The starting design is a nanobody (VHH) of 116 residues, modelled against a spore coat protein U domain-containing protein from Streptomycetaceae.

Target sequence: MSAPTRTTFARFLAVPALAMASTVLAAAPASAGGLSIGVNGATVADAGRILNVSVTYRCLPIFDWVKITVQATQSAVSGVGSVQLPCTGGETVTIPVGVTSPGDTWIRSSVNVVVHIYDAELDRGGAAATVVAT

Starting design: QVQLQESGGGLVQAGGSLRLSCVASGRTESLDGMVWFRQAPGKERKFVAAIVNGLTLYAESVKGRFTISRDNAKNTVHLQMNSLKPEDTAVYYCHSRDGITKENYWGKGTQVTVSS

In silico complex, binder last:
């Protein structure tokens, strides 16, 4: 049995300060036909109880809704968040998906994030990134 | 078994404001959320804004100008539209989906016309 690691090589490189505030985002967005999702970054909220993972998604058929799942791992802390959202007819939409800490708090440091987007319970797309939570 | 009814459309001058309402009636307890779409003549229906369990979503073209909100006591969702532009001219439709049966519901639409 093999367990291929889907870890995208995503070394954080501090972007020089000449630019806007920048998150180094190395995840390749995954897409399949008009369904795509990508990770933009993460922020720590609610005294470390919630990690708000910013995602951008796109979904074509306006009669559909999608489920987005976010798994986040930071050191020994791991959690999952999800949301069901309407398809947007091709508009890209950025929203936070909250990931509640299962015990210890999220801290403002590197976090590994895996996101998936599903229609009708099929896995249609995903992305992975290491981001620095702010 | 759900009916959605839009109201609040009309004619407004560019830069003006309108407030749309969508009232849901019937078996509304399993609806996933409330969504606004709009359709200009000859174009496809396009996403405008949604509110799903308190999370608000906006199309980039309306972000900062439109605000979606929910009045739970009245099963009503509002779309406050400020700084209106002629390109906002469209029929605005309210949409929802039953989270259990997956049935889609659409209102009949309300016309918004923004004159320059």
């Amino acid at each position: 049995m093999s367990a291929p690691t889907r870890t995208t090589f995503a070394r954080f490189l501090a972007v020089p300060a000449l630019a806007m505030a920048s998150t180094v985002l190395a995840a390749a967005p995954a897409s399949a036909g008009g369904l795509s999702i990508g990770v933009n970054g993460a922020t720590v909220a609610d005294a470390g109880r919630i990690l708000n993972v910013s995602v951008t998604y796109r979904c074509l058929p306006i009669f559909d809704w999608v489920k987005i799942t976010v798994q986040a791992t930071q050191s020994a802390v791991s959690g999952v968040g999800s949301v069901q959202l309407p398809c947007t007819g091709g508009e890209t939409v950025t929203i936070p998906v909250g990931v509640t800490s299962p015990g210890d708090t999220w801290i403002r440091s590197s976090v590994n994030v895996v996101v998936h987007i599903y229609d009708a319970e099929l896995d249609r797309g995903g992305a992975a990134a290491t981001v620095v939570a702010t | 078994q759900v009916q959605l009814q839009e109201s609040g459309g009309g004619l407004v001058q560019a830069g003006g404001s309108l407030r749309l309402s969508c009232v849901a009636s019937g078996r509304t307890e399993s609806l996933d959320g409330m969504v606004w779409f709009r359709q200009a003549p000859g174009k496809e229906r396009k996403f405008v804004a949604a509110i799903v369990n308190g999370l608000t979503l906006y199309a980039e073209s309306v972000k900062g100008r439109f605000t979606i909100s929910r009045d739970n006591a009245k099963n009503t969702v509002h779309l406050q539209m400020n700084s209106l532009k002629p390109e906002d001219t469209a029929v605005y439709y309210c949409h929802s989906r039953d989270g259990i049966t997956k049935e889609n519901y659409w209102g009949k639409g309300t016309q918004v016309t923004v004159s320059s």

All structures and binding effects described here are computed, not measured. Residues are numbered sequentially along each chain, without an antibody numbering scheme.

The nanobody meets the target with both its framework and its three binding loops, the CDRs. Binder Asp32 and Val35 in CDR1, Val52 in CDR2, and His95 and Arg97 in CDR3 surround target Trp65. Binder Leu55 and Leu57 in CDR2 lie against the target's strands, while Asn104 in CDR3 meets a loop at target Phe63. From the framework, Phe37, Arg45 and Trp106 gather at target Ile62, and Phe47 rests on target Thr88 and Val93. Each trial changes the binder, starting from the best design so far.

## Trial 1: Gly33Leu

Gly33Leu in CDR1 makes the modelled interaction much weaker. The glycine only grazes target Trp65, and with leucine in its place the binder cannot be positioned reliably. There may be too little room for a large, branched side chain, although no dependable contacts are available to confirm this. Glycine stays.

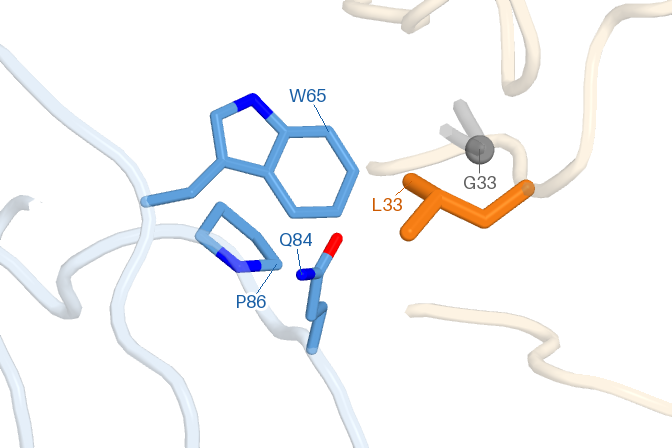
Gly33Leu is shown with the old side chain in gray, the new one in orange, and target Trp65, Gln84 and Pro86 in blue. In every panel, a dashed line is a polar contact in that particular model; the discussion ignores those that don't recur across predictions.

## Trial 2: Asp32Gln

With Asp32Gln in CDR1, the modelled interaction is essentially unchanged. Both side chains lie against target Trp65, which suggests that this contact does not need a negative charge and can accept a longer side chain. The change is not kept.

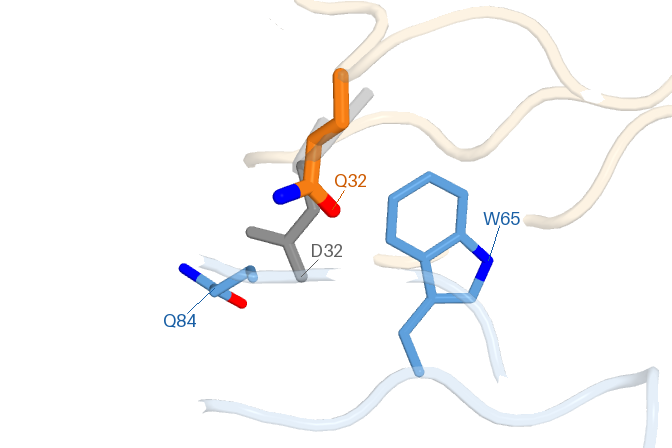
Asp32Gln is shown beside target Trp65 and Gln84.

## Trial 3: Val52Glu

The CDR2 change Val52Glu weakens the modelled interaction. Valine sits against target Trp65 and Leu85, whereas glutamate only brushes these two and Gln84. A carboxylate is costly to remove from water, and this largely nonpolar patch probably offers little in return. Valine is retained.

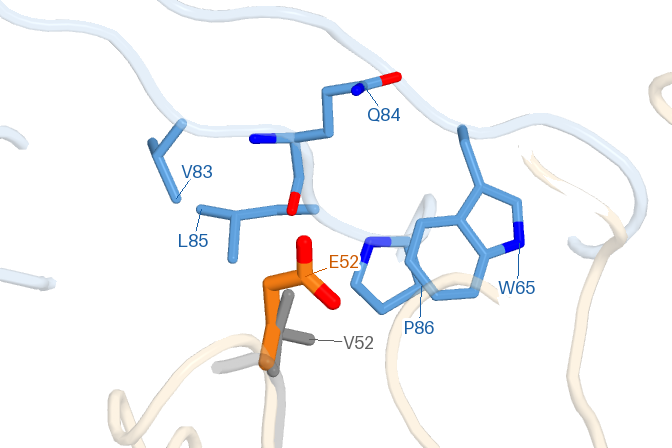
Val52Glu appears with target Trp65, Val83, Gln84, Leu85 and Pro86.

## Trial 4: Arg97Tyr/Lys102Ser

Arg97Tyr/Lys102Ser, both in CDR3, gives a much weaker modelled interaction. Tyrosine keeps the arginine's contact with target Trp65 but loses its hydrogen bond to target Gln84. Lysine also skims Gln84, while serine has no lasting contact. The pair removes two positive charges, and this trial alone cannot divide the cost between the changes. Neither is kept.

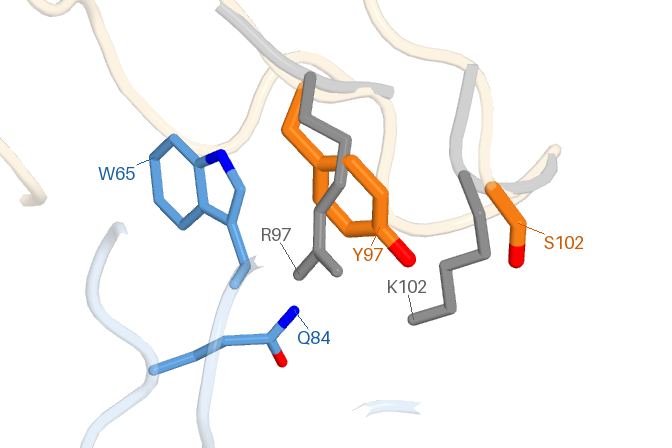
Arg97Tyr and Lys102Ser are drawn with target Trp65 and Gln84.

## Trial 5: Asn104Asp

After Asn104Asp in CDR3, the modelled interaction gets weaker. Asparagine rests on target Phe63 and hydrogen bonds to its backbone, but aspartate hardly reaches that residue. The two side chains are nearly the same shape, so the likely cause is the loss of the amide's hydrogen bond donor, the added charge, or both. Asparagine remains.

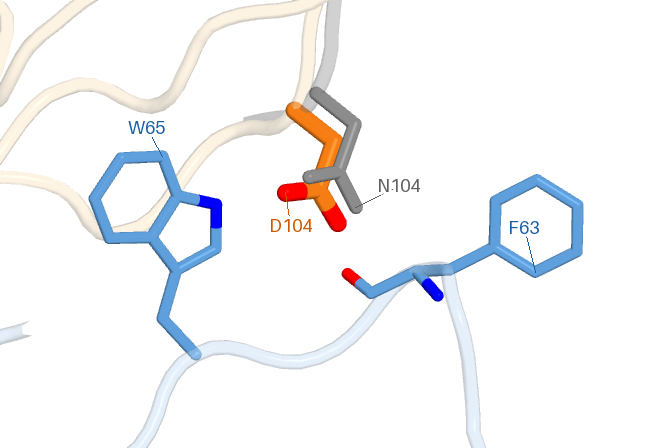
Asn104Asp is shown near target Phe63 and Trp65.

## Trial 6: Asp32Pro/His95Asn

Changing CDR1 and CDR3 together with Asp32Pro/His95Asn weakens the modelled interaction. Proline makes less contact with target Trp65 than aspartate does, while asparagine preserves the histidine's hydrogen bond to it. Binder Asn104 gains a hydrogen bond to target Asp64, but binder Arg97 loses its bond to target Gln84, and framework Phe37 and Arg45 leave target Ile62. Either change could be disturbing its neighbors, and both are dropped.

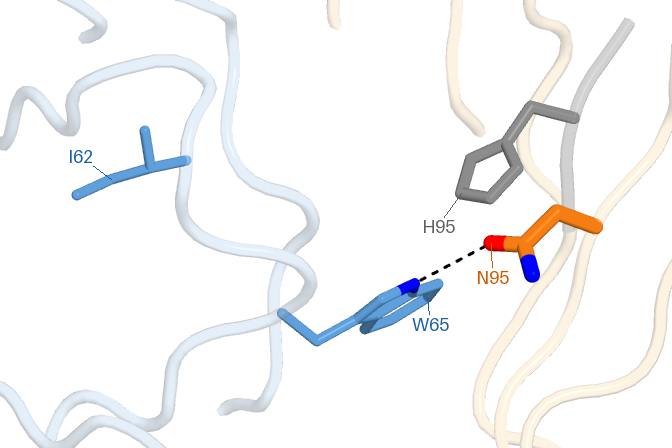
His95Asn appears with target Ile62 and Trp65.

## Trial 7: Gly33Ser

Gly33Ser leaves the modelled interaction about where it was. Serine settles against target Trp65 as binder Asp32 and Val35 lose their hold on it, and binder Leu57 parts from target Tyr57. In the framework, Lys46 gains contact with target Glu91, while Phe47 reaches target Pro86 and forms a backbone hydrogen bond with target Thr88. Gains and losses appear to balance. Position 33 thus tolerates a small side chain, though glycine is carried forward.

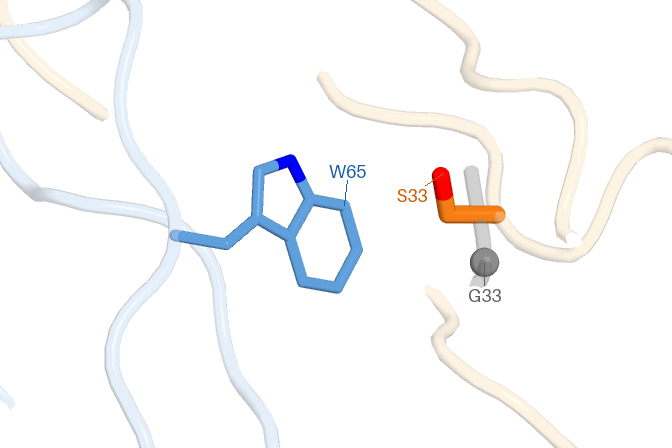
Gly33Ser is drawn beside target Trp65.

## Trial 8: Leu55Glu/Tyr58Asn

The CDR2 pair Leu55Glu/Tyr58Asn makes the modelled interaction far weaker. Leucine lies on target Pro96, whereas glutamate only grazes Pro96 and Ile95. Position 58 touches target Val93 lightly with either side chain. Binder Phe47 gains target Pro86, but binder Phe37 and Arg45 lose target Ile62, and binder Leu57 loses target Tyr57. Replacing the proline ring's nonpolar partner with a charge is a plausible cause, although removing the tyrosine may also matter. The pair is discarded.

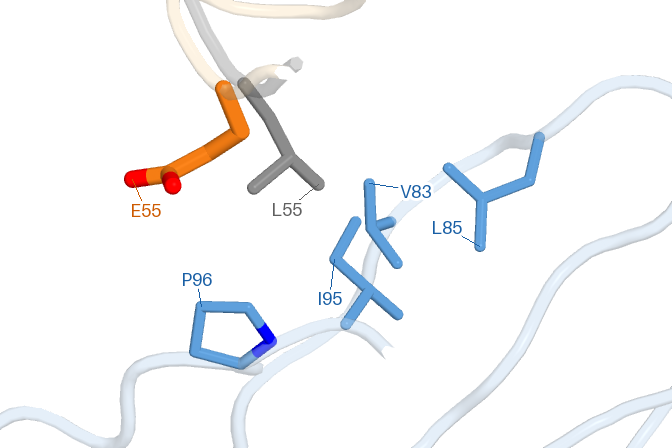
Leu55Glu is shown with target Val83, Leu85, Ile95 and Pro96.

## Trial 9: Arg97Tyr

Made alone, Arg97Tyr weakens the modelled interaction. Contact with target Trp65 again survives while the hydrogen bond to target Gln84 disappears. Arginine probably suits this site because it can lie along an aromatic ring and donate a hydrogen bond at once. The loss is smaller than in trial 4, suggesting that Lys102Ser adds to the cost there. Arginine stays.

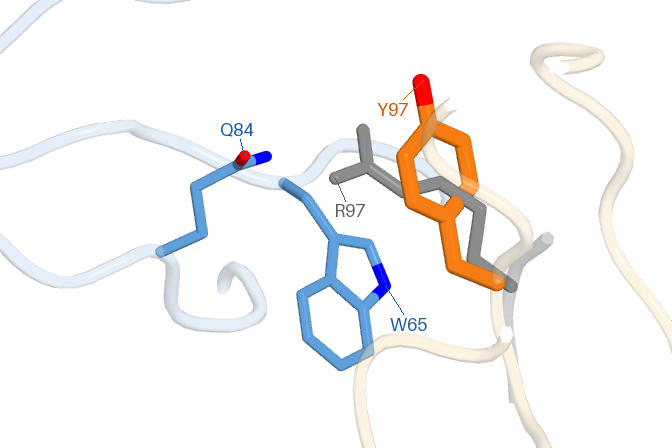
Arg97Tyr appears beside target Trp65 and Gln84.

## Trial 10: Asn104Phe

With Asn104Phe, the modelled interaction becomes weaker. The ring lies against target Asp64 and Trp65, giving up the asparagine's contact and hydrogen bond with target Phe63. Binder His95 gains a hydrogen bond to target Asp64, while framework Phe37 and Arg45 lose target Ile62. Neither phenylalanine nor aspartate has a side-chain donor, which points to the value of the amide. The starting design is still the best design so far.

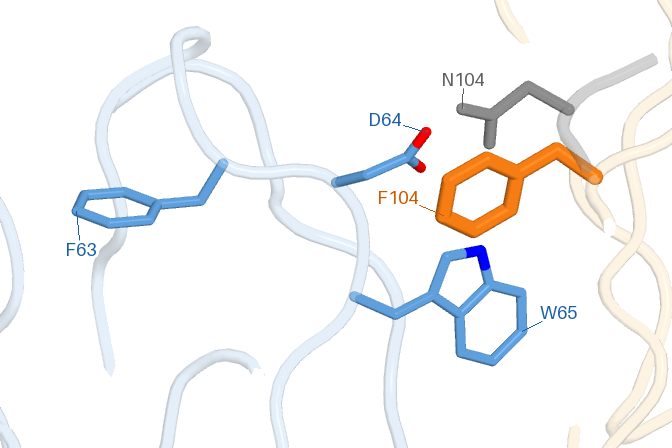
Asn104Phe is drawn with target Phe63, Asp64 and Trp65.

## Trial 11: Thr56Tyr/Leu57Gly

The CDR2 pair Thr56Tyr/Leu57Gly makes the modelled interaction stronger. Threonine has no lasting target contact, and tyrosine only skims target Thr94, Ile95 and Pro96. Glycine gives up the leucine's packing against target Tyr57, Leu85, Val93 and Ile95, leaving light contact with Thr94 and Ile95.

The binder also shifts on the target. Framework Phe37 and Phe47 now meet target Pro86, and Lys46 meets target Glu91. Binder Phe37 and Arg45 leave target Ile62, and Val52 leaves target Trp65. Removing the leucine's bulk may let the framework settle more favorably, but neither change is tested alone. This becomes the best design so far.

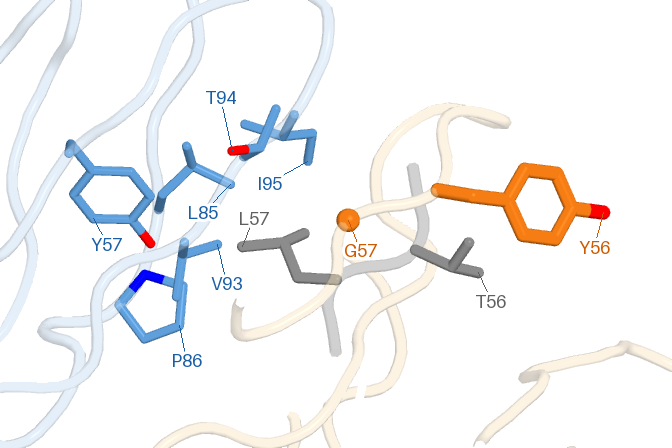
Thr56Tyr and Leu57Gly are shown with target Tyr57, Leu85, Pro86, Val93, Thr94 and Ile95.

## Trial 12: Asp32Ile

On this new background, Asp32Ile has no appreciable effect on the modelled interaction. Aspartate here only brushes target Trp65, whereas isoleucine presses against both Trp65 and Gln84. Meanwhile, binder Arg97 exchanges its hydrogen bond to target Gln84 for a salt bridge with target Asp64. The added packing brings no net benefit, and aspartate is retained.

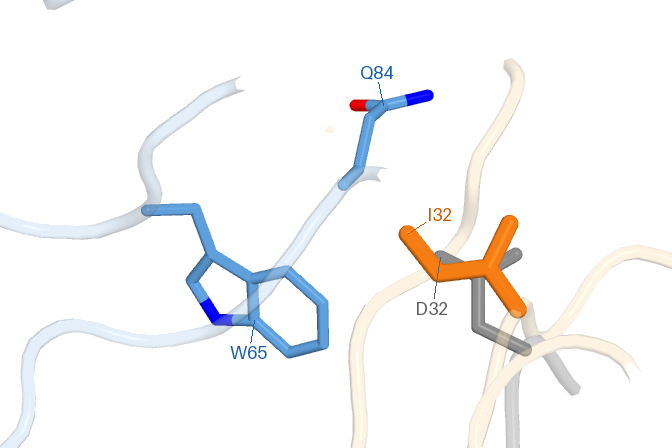
Asp32Ile appears with target Trp65 and Gln84.

## Trial 13: Tyr56Leu

Tyr56Leu in CDR2 strengthens the modelled interaction. Both residues make only glancing contact with target Thr94, Ile95 and Pro96, so the contacts do not explain the gain. An effect on the shape of the loop is possible. Leu56 joins Gly57 in the best design so far.

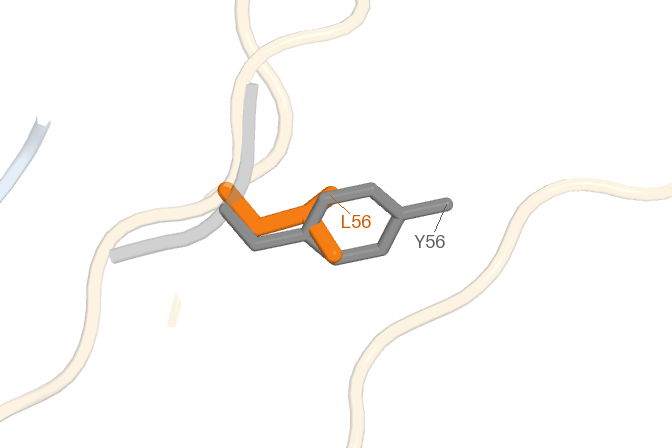
Tyr56Leu is shown alone, with no target residue close enough to be drawn.

## Trial 14: Lys102Thr

After Lys102Thr in CDR3, the modelled interaction holds steady. The lysine's light touch on target Gln84 disappears, and threonine makes no lasting contact. Binder Asp32 also loses its packing on target Trp65, and binder His95 and Asn104 lose their hydrogen bonds to target Trp65 and Asp64, respectively. These losses do not show in the outcome. Lysine appears replaceable here, with Arg97 present, but the change is not kept.

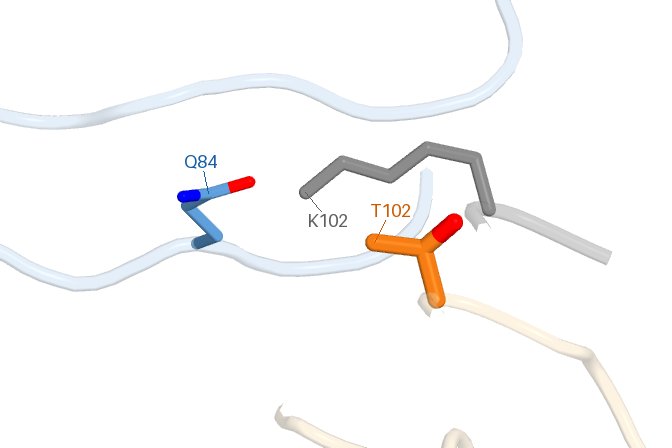
Lys102Thr is drawn near target Gln84.

## Trial 15: Gly57Leu/Arg97Glu

Gly57Leu/Arg97Glu produces a far weaker modelled interaction. The restored leucine lies against target Leu85, Val93 and Ile95, and the binder shifts. Its Val35 and Val52 regain target Trp65, while the framework contacts gained in trial 11 with target Pro86 and Glu91 are lost. Glutamate still meets target Trp65 but lacks the arginine's hydrogen bond to target Gln84, and its charge may be unwelcome near target Asp64. Both changes could contribute, and neither is adopted.

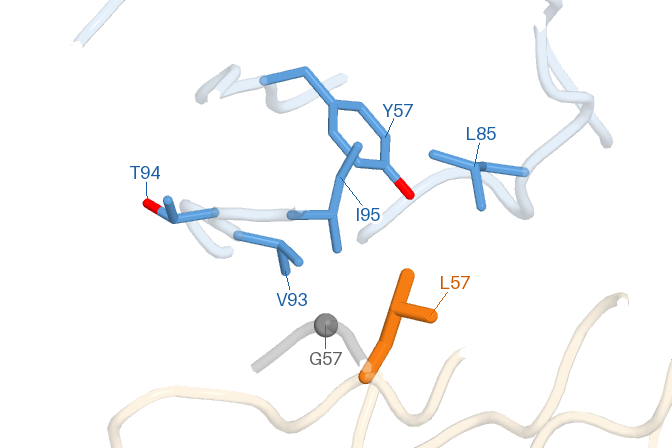
Gly57Leu appears with target Tyr57, Leu85, Val93, Thr94 and Ile95.

## Trial 16: Leu55Gly/Gly57Leu

With Leu55Gly/Gly57Leu in CDR2, the modelled interaction gets much weaker. Glycine at position 55 loses the contact with target Pro96, while leucine at 57 rests on target Val93 and Ile95. Binder Val35 regains target Trp65, but Phe37 and Phe47 leave target Pro86, and Tyr58 loses its backbone hydrogen bond with target Thr94. Bulk at 57 may hold the two backbones apart, although its effect cannot be separated from the loss of Leu55. Both changes are dropped.

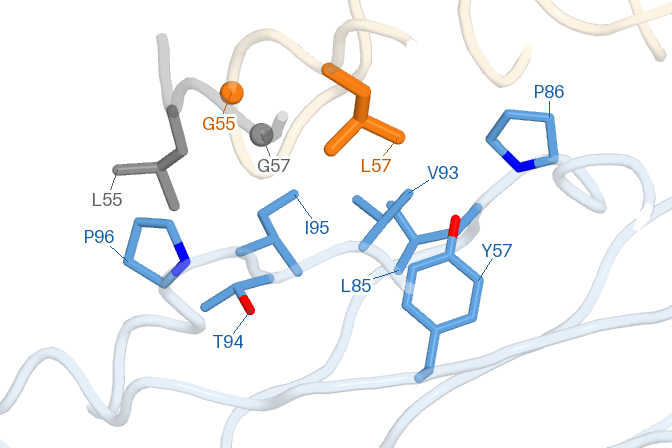
Leu55Gly and Gly57Leu are shown with target Tyr57, Leu85, Pro86, Val93, Thr94, Ile95 and Pro96.

## The final design

The best design overall comes from trial 13 and differs from the start by Thr56Leu/Leu57Gly. Its modelled interaction is stronger than that of the starting design, and its interface is predicted with confidence.

Final design: QVQLQESGGGLVQAGGSLRLSCVASGRTESLDGMVWFRQAPGKERKFVAAIVNGLLGYAESVKGRFTISRDNAKNTVHLQMNSLKPEDTAVYYCHSRDGITKENYWGKGTQVTVSS

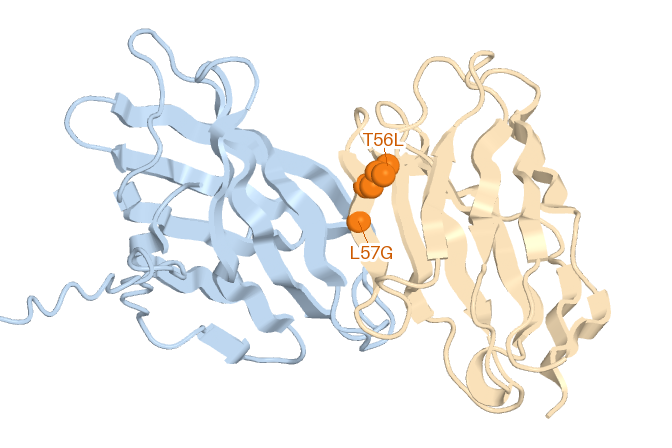
The final complex is shown with the target in pale blue, the binder in pale orange, and the side chains that differ from the start as orange spheres.

The predictions favor a binder that surrounds target Trp65 while supplying hydrogen bonds nearby. In the final design, binder Asp32, His95 and Arg97 lie against that ring, Arg97 bonds to target Gln84, and Asn104 bonds to target Asp64. Arginine at 97 and asparagine at 104 are preferred over the replacements tried, whereas position 32 also accepts glutamine or isoleucine.

Along the target's strands, the predictions favor nonpolar side chains and close backbone contact. Binder Val35, Phe37 and Phe47 cover target Pro86, Val52 meets target Val83 and Leu85, and Leu55 rests on target Pro96. Binder Phe47, Tyr58 and Glu60 form backbone hydrogen bonds with target Thr88, Thr94 and Thr92, respectively. Leucine at 56 with glycine at 57 is the most favorable combination tried, although neither makes much contact.

The predictions argue against a bulky residue such as leucine at binder position 33 and an acidic one at 52 or 104. On the evidence of paired changes only, they also argue against replacing Leu55 or restoring leucine at 57.